# Antibody mutations against a Burkholderiaceae transcriptional regulator

The target is a transcriptional regulator from Burkholderiaceae.

Target sequence: MNRTIRYKGYEVAPAAARLPNGLFAANLTIEKASGGPSSHAVSFDAIDFFFEEEHALAYASRWGRLWVDTHA

Starting antibody Fv, numbered sequentially along each chain: VH: QVQLVQSGAEVKKPGASVKVSCKASGYTLSEYLTHWVRQAPGQGLEWMGYIEPYLDLIKYNEKFKGKATMTSDTSASTAYMELSSLRSDDTAVYYCARSQVLYPALDYWGQGTTVTVSS VL: DIVMTQSPSTLSASVGDRVTITCKASQSVYRNHAWYQQKPGKAPKLLISDASTLQSGVPSRFSGSGSGTEFTLTISSLQPDDFATYFCQQYANMTRTFGQGTKLEIK

This is the structural model for those sequences.
Amino acid sequence: MNRTIRYKGYEVAPAAARLPNGLFAANLTIEKASGGPSSHAVSFDAIDFFFEEEHALAYASRWGRLWVDTHA
Amino acid sequence: QVQLVQSGAEVKKPGASVKVSCKASGYTLSEYLTHWVRQAPGQGLEWMGYIEPYLDLIKYNEKFKGKATMTSDTSASTAYMELSSLRSDDTAVYYCARSQVLYPALDYWGQGTTVTVSS
Amino acid sequence: DIVMTQSPSTLSASVGDRVTITCKASQSVYRNHAWYQQKPGKAPKLLISDASTLQSGVPSRFSGSGSGTEFTLTISSLQPDDFATYFCQQYANMTRTFGQGTKLEIK
């Protein structure tokens, strides 16, 4: 599920990956929203696990914004 | 400097409850996860759960649901864990520990609080 | 729950030795794995996160490797300060679990 948001000049892409055991892994990609081609993405896979997709997305989204606030 | 300071040792009777505090300094409590880990005498480590104060998200190890209650007071930079209906096999050292949200390993630990339950 | 099994349970070695401790998971934990050191009467200390990332301030003689179900902690040249119990941990599902511990005794 792609829930990409623009936040303070970054593209914050939280995701929830369904696992074989029925859980959802919270994943996150953060990329500076520059005008040119970029390979400056930071990816965080399997940050935590949840029973519900919505919880995984909220978790990743919250921490994506926090990463930008503390690294920008 | 990042530091977690826990409340002092407790001696309790079976059936009582105890509330352990974990005061954080050197960081903003709501920007990190606070975990609780127990270690019975001579035993290994057992993860009890964590609290995420911003989302008010609490994740318990199912083994401790109903036994442990985790809370926080972000204005006091303090996390708490309350153990209810204490039994002798609840005797252990209880640690608080933090993790960064995006790096889930437990990077800083409190000094531990010994809880002794004896009749 | 994912069971983390460490081997050996106790290890005796001399200063200067290369020491390897292994940790086996009952199912894949990907790279969601950490190593901790605990000295008597003290809280655990993080050594390695994400299978192989050395924590800041940890001596470079410590290293971690592995993915999936098998992980190793290596001390390349054992020092007296390394006498401790070592725990592995997984964080790849709802419940975090630790290995039972490996007590490293210096001869």

All structures and binding outcomes here are computed, and none is measured.

## Design 1

Problem: What does heavy K59H, in CDR-H2, do to the starting design?

Solution: Predicted affinity falls, so the start remains the incumbent, the best design so far. Lysine forms a salt bridge with target D48 and a hydrogen bond to the target F49 backbone. The mutant cannot be placed reliably, but a shorter, mostly neutral histidine probably cannot sustain both contacts.

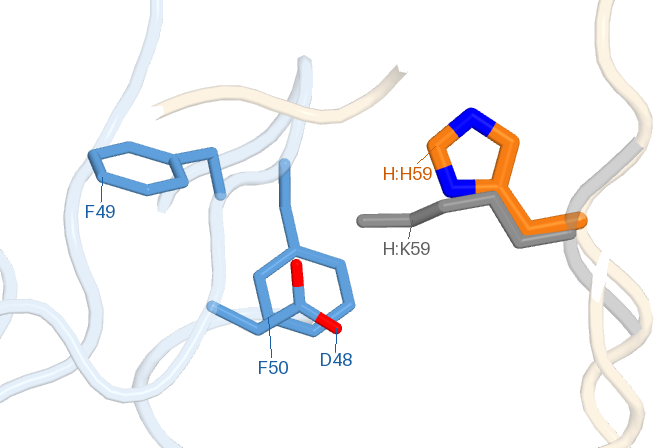
Heavy K59H overlaid on the incumbent's pose, with the old side chain gray, the new one orange and target D48, F49 and F50 blue. Throughout, dashed lines are the polar contacts of just the one model drawn; a bond that most other predictions lack is treated as absent in the text.

## Design 2

Problem: How does heavy L57R, in the same loop, fare?

Solution: It is computed to be unfavorable. Leucine rests against target F50 and Y59, while the mutant's pose is uncertain. This aromatic patch may suit a compact hydrophobic group better than a long, charged one.

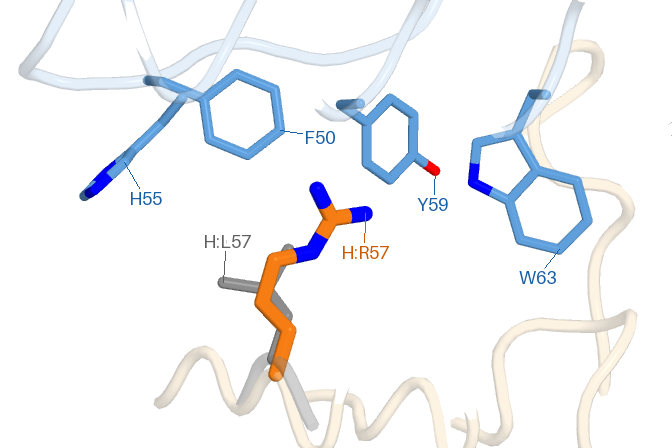
Heavy L57R overlaid on the incumbent's pose, near target F50, H55, Y59 and W63.

## Design 3

Problem: What follows from shortening an acid in CDR-H1 with heavy E31D?

Solution: Predicted affinity holds about level, and the incumbent stays. Both acids touch target L66. Aspartate adds a salt bridge to target R62, yet this brings no evident benefit.

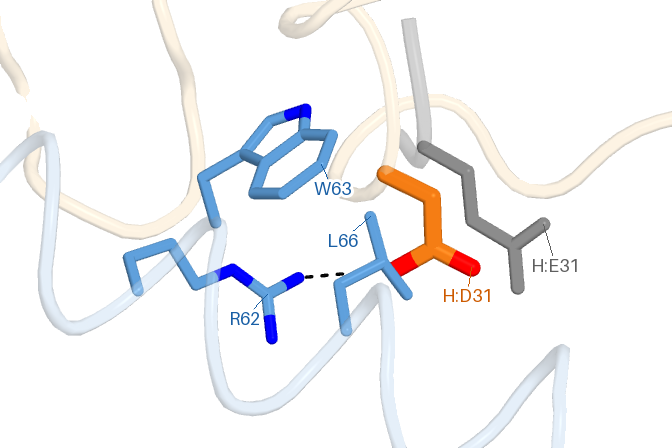
Heavy E31D with target R62, W63 and L66.

## Design 4

Problem: What if that position turns hydrophobic, with heavy E31L?

Solution: This design is expected to be a weaker binder. Leucine seems a natural partner for target L66, which glutamate touches, but no dependable pose emerges. The contacts do not explain the loss.

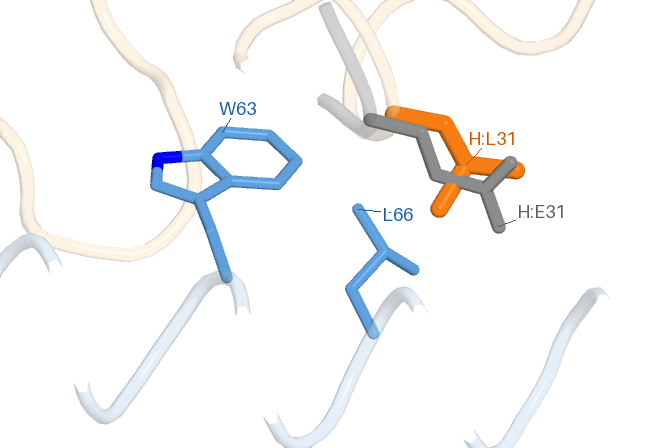
Heavy E31L with target W63 and L66.

## Design 5

Problem: How does the bulkier heavy E31W compare with the incumbent?

Solution: It is computed to be roughly neutral and is not kept. Tryptophan retains the contact with target L66 and reaches target T70, so covering more of this helix apparently adds little.

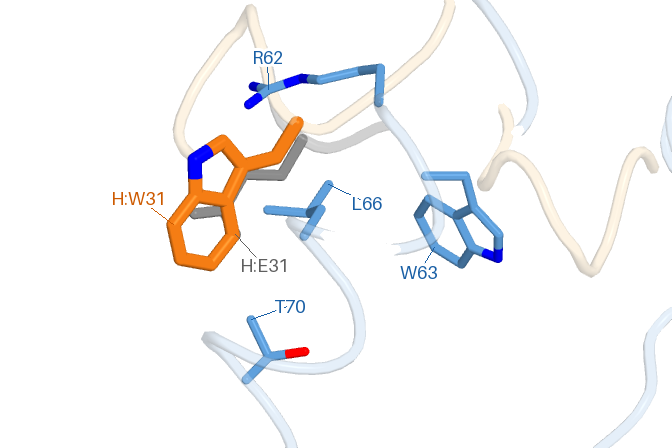
Heavy E31W with target R62, W63, L66 and T70.

## Design 6

Problem: What is the effect of light N32H + R96Y, in CDR-L1 and CDR-L3?

Solution: Predicted affinity falls. In the incumbent, light N32 hydrogen-bonds to the target A46 backbone, and light R96 forms a salt bridge with target D48. The mutant has no reliable pose, and either change or both could be responsible.

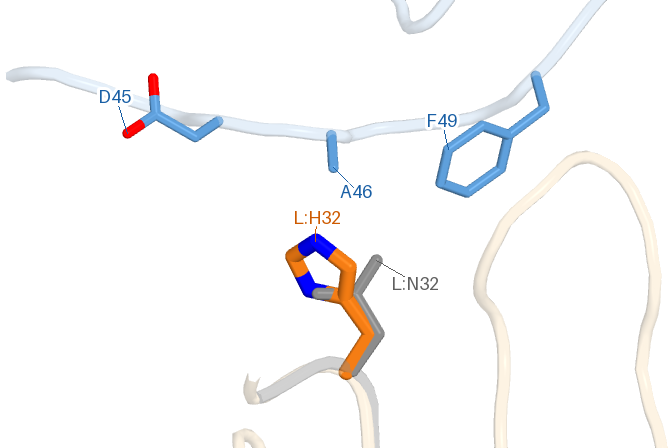
Light N32H overlaid on the incumbent's pose, near target D45, A46 and F49.

## Design 7

Problem: What does heavy L55Q do in CDR-H2?

Solution: A weaker binder is expected. Leucine lies against target Y59 and R62. The mutant's placement is unresolved, but a polar amide probably matches the tyrosine ring and arginine's hydrocarbon stem less well.

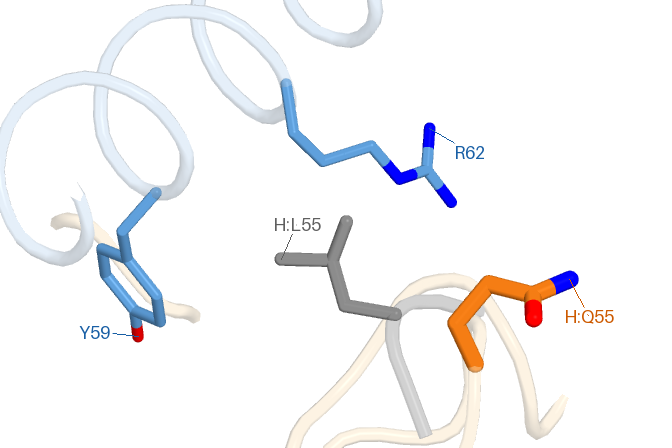
Heavy L55Q overlaid on the incumbent's pose, near target Y59 and R62.

## Design 8

Problem: Does light R96K, in CDR-L3, make a difference?

Solution: Predicted affinity is about unchanged, and arginine stays. Lysine preserves the salt bridge to target D48, suggesting that positive charge matters more here than the group carrying it.

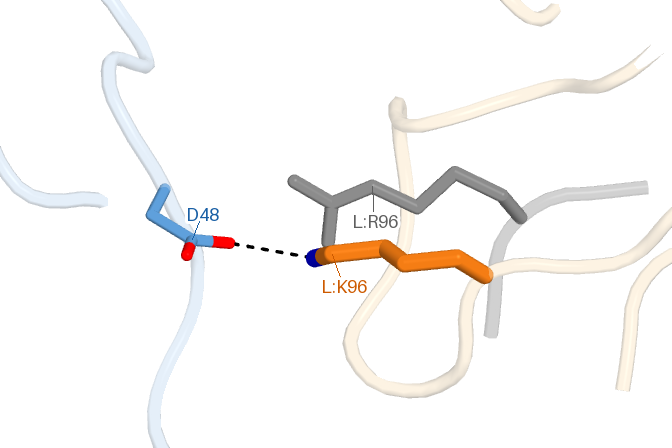
Light R96K with target D48.

## Design 9

Problem: What happens with light A92W, also in CDR-L3?

Solution: Predicted affinity rises sharply, and this becomes the incumbent. Alanine only grazes target F49, whereas tryptophan packs against target A46 and F49, plausibly burying surface that a methyl group cannot reach.

The heavy chain's contacts shift too. Heavy E52 trades packing on target W63 for a salt bridge with target R62, heavy L57 reaches target H55, and heavy K59 takes over from heavy Y50 in packing against target D48. Heavy E31 leaves target L66.

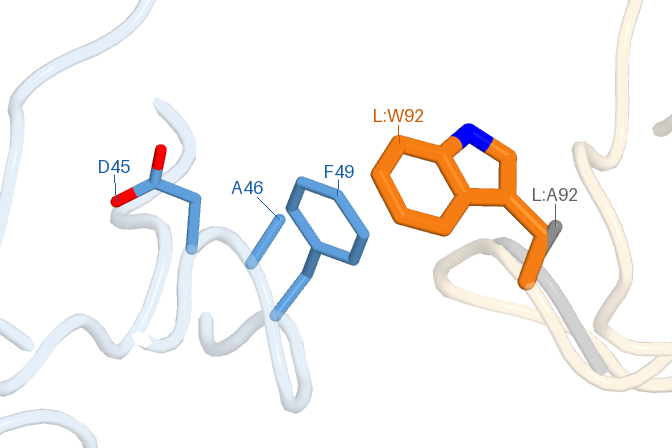
Light A92W near target D45, A46 and F49, with the previous binder overlaid on the new pose.

## Design 10

Problem: With light W92 in place, how does heavy Y50A in CDR-H2 fare?

Solution: It is computed to be strongly unfavorable. Tyrosine hydrogen-bonds to target D48, and the mutant lacks a trustworthy pose. Alanine removes both hydroxyl and ring, so the cost could reflect the lost bond, lost bulk or both.

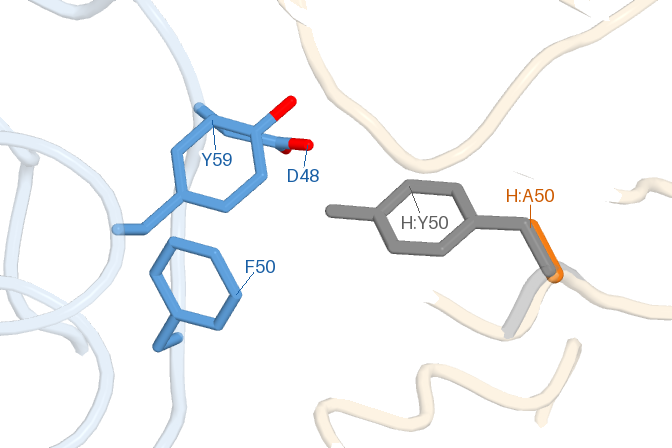
Heavy Y50A overlaid on the incumbent's pose, near target D48, F50 and Y59.

## Design 11

Problem: What does light R96Y do alone?

Solution: A much weaker binder is expected. Tyrosine cannot replace arginine's salt bridge to target D48, and the pose becomes uncertain. Together with the tolerated lysine of design 8, this points to a need for positive charge.

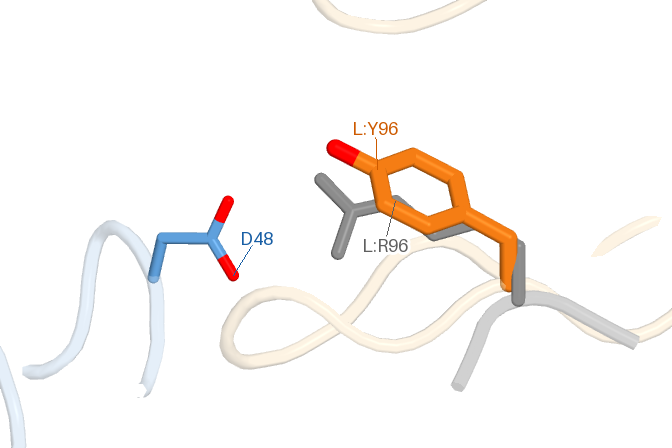
Light R96Y overlaid on the incumbent's pose, near target D48.

## Design 12

Problem: How does the incumbent respond to heavy Y103H, in CDR-H3?

Solution: Predicted affinity hardly moves, so tyrosine stays. In the incumbent it merely brushes target H71, and histidine makes no lasting target contact. There appears to be little to lose.

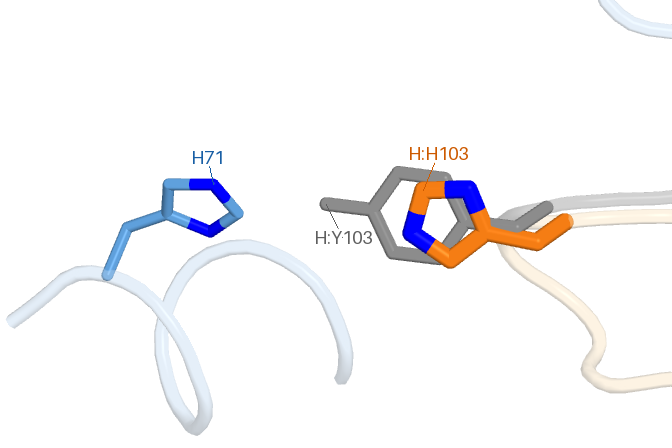
Heavy Y103H with target H71.

## Design 13

Problem: What comes of light M94Y, in CDR-L3?

Solution: The mutation is computed to be favorable and joins the incumbent. Both side chains contact target L23, F49, F50 and F51, while heavy K59 loses its packing against target D48. A rigid ring may fit this largely aromatic patch better than flexible methionine.

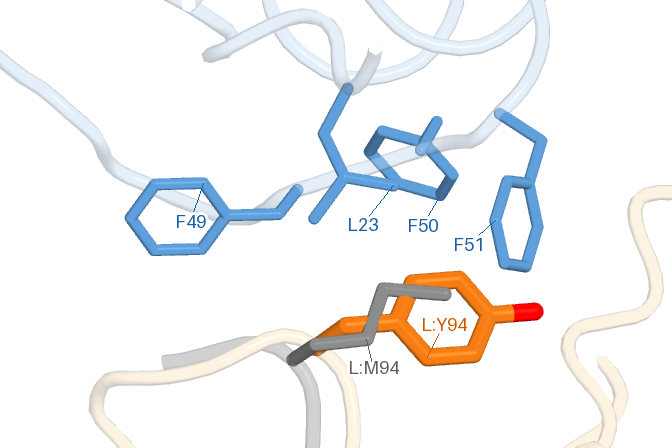
Light M94Y with target L23, F49, F50 and F51.

## Design 14

Problem: How does heavy E52D + light N93G, in CDR-H2 and CDR-L3, compare?

Solution: This design is expected to be a stronger binder, and both mutations carry forward. The shorter acid keeps the salt bridge to target R62. Light N93 skims target D48 and F49, and glycine skims only the latter. A better-seated acid or a more relaxed loop could help, but the contacts give no clear reason, and neither mutation can be credited alone.

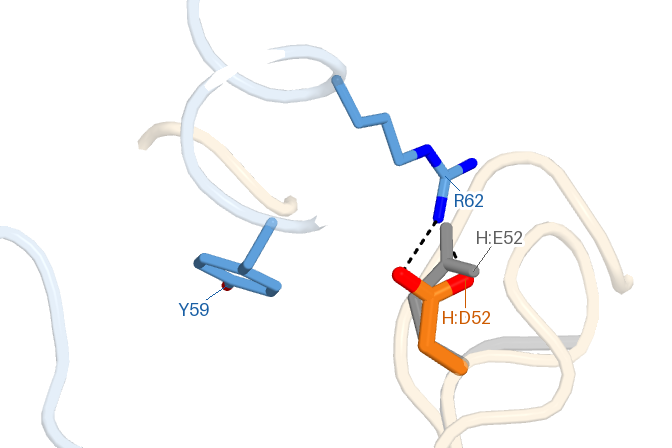
Heavy E52D with target Y59 and R62.

## Design 15

Problem: What results from heavy K59Q + light Y94L?

Solution: Predicted affinity falls steeply. Glutamine keeps the hydrogen bond to the target F49 backbone but loses the salt bridge to target D48. Light Y94 by now contacts target L23, F49 and F51, and leucine misses the last of these. Either loss could matter.

Elsewhere, the heavy S30 backbone loses its hydrogen bond to target R62, and heavy Y54 gains one to target R65. Heavy V101 adds packing on target R62 and a backbone hydrogen bond to target W63. These gains evidently do not compensate.

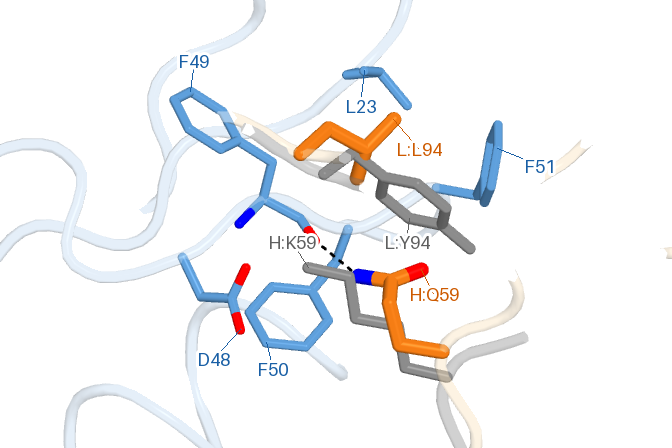
Heavy K59Q + light Y94L with target L23, D48, F49, F50 and F51.

## Design 16

Problem: What if light Y94D puts an acid in CDR-L3?

Solution: The change is computed to be unfavorable. Aspartate touches target L23 and F49 but loses target F51, and light W92 no longer packs against target F49. A small, charged group probably covers this hydrophobic surface poorly.

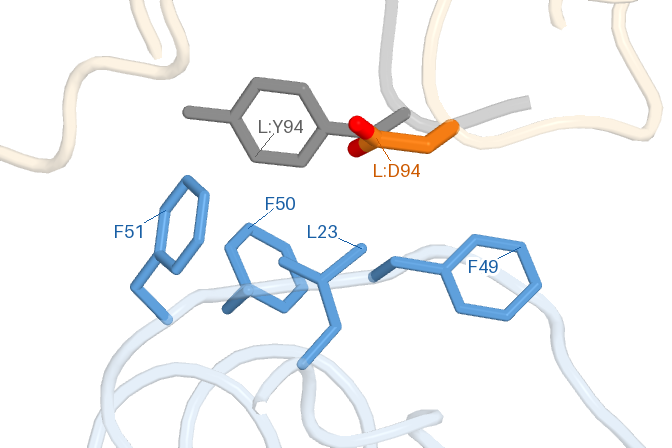
Light Y94D with target L23, F49, F50 and F51.

## Design 17

Problem: What does heavy D52Q do in CDR-H2?

Solution: The result is expected to be a far weaker binder. Aspartate forms a salt bridge with target R62, and the mutant cannot be positioned with confidence. Lost charge is a likely cause, though glutamine's extra length may also count.

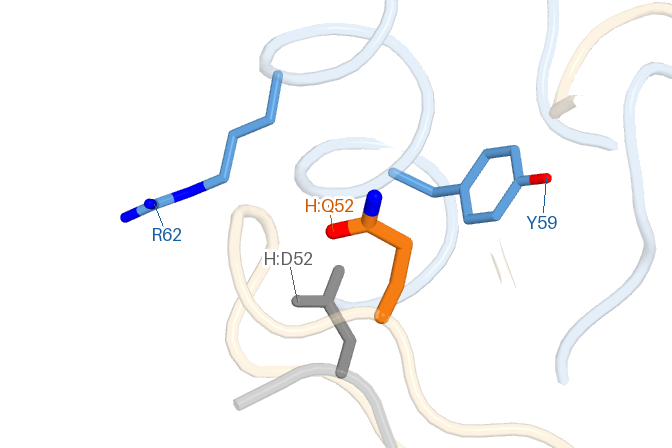
Heavy D52Q with target Y59 and R62.

## What this target wants

The best overall is design 14, which carries heavy E52D + light A92W + light N93G + light M94Y. Its modelled interface is confident, and its predicted affinity is far above that of the start.

Final sequence: VH: QVQLVQSGAEVKKPGASVKVSCKASGYTLSEYLTHWVRQAPGQGLEWMGYIDPYLDLIKYNEKFKGKATMTSDTSASTAYMELSSLRSDDTAVYYCARSQVLYPALDYWGQGTTVTVSS VL: DIVMTQSPSTLSASVGDRVTITCKASQSVYRNHAWYQQKPGKAPKLLISDASTLQSGVPSRFSGSGSGTEFTLTISSLQPDDFATYFCQQYWGYTRTFGQGTKLEIK

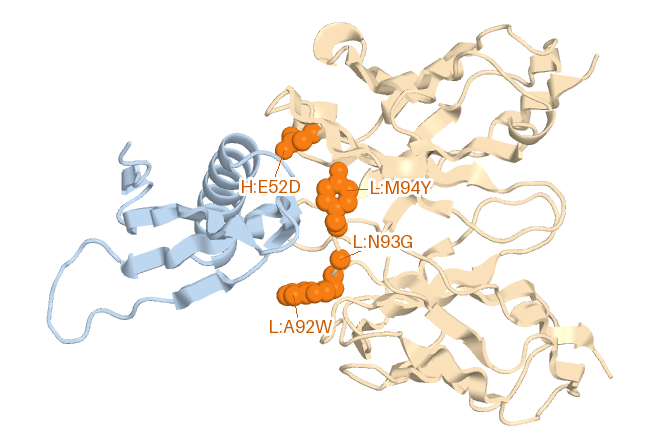
The final complex, with the target pale blue, the binder pale orange and side chains that differ from the start as orange spheres.

The predictions favor large aromatics at light 92 and 94, covering target A46, F49, L23 and F51. Around target D48, they favor a positive charge at light 96, lysine at heavy 59 and a hydrogen-bonding tyrosine at heavy 50. They also prefer an acid at heavy 52, facing target R62, and leucines at heavy 55 and 57, against the neighboring helical surface and target F50. Heavy V101 and L102 pack around target W63 and L66, though no design tests them.

The changes to avoid, by these predictions, are neutralizing the salt bridges, truncating heavy Y50, making heavy 55 or 57 polar or charged, and placing an acid at light 94. None of the mutations tried at heavy 31 or 103 offers a predicted gain.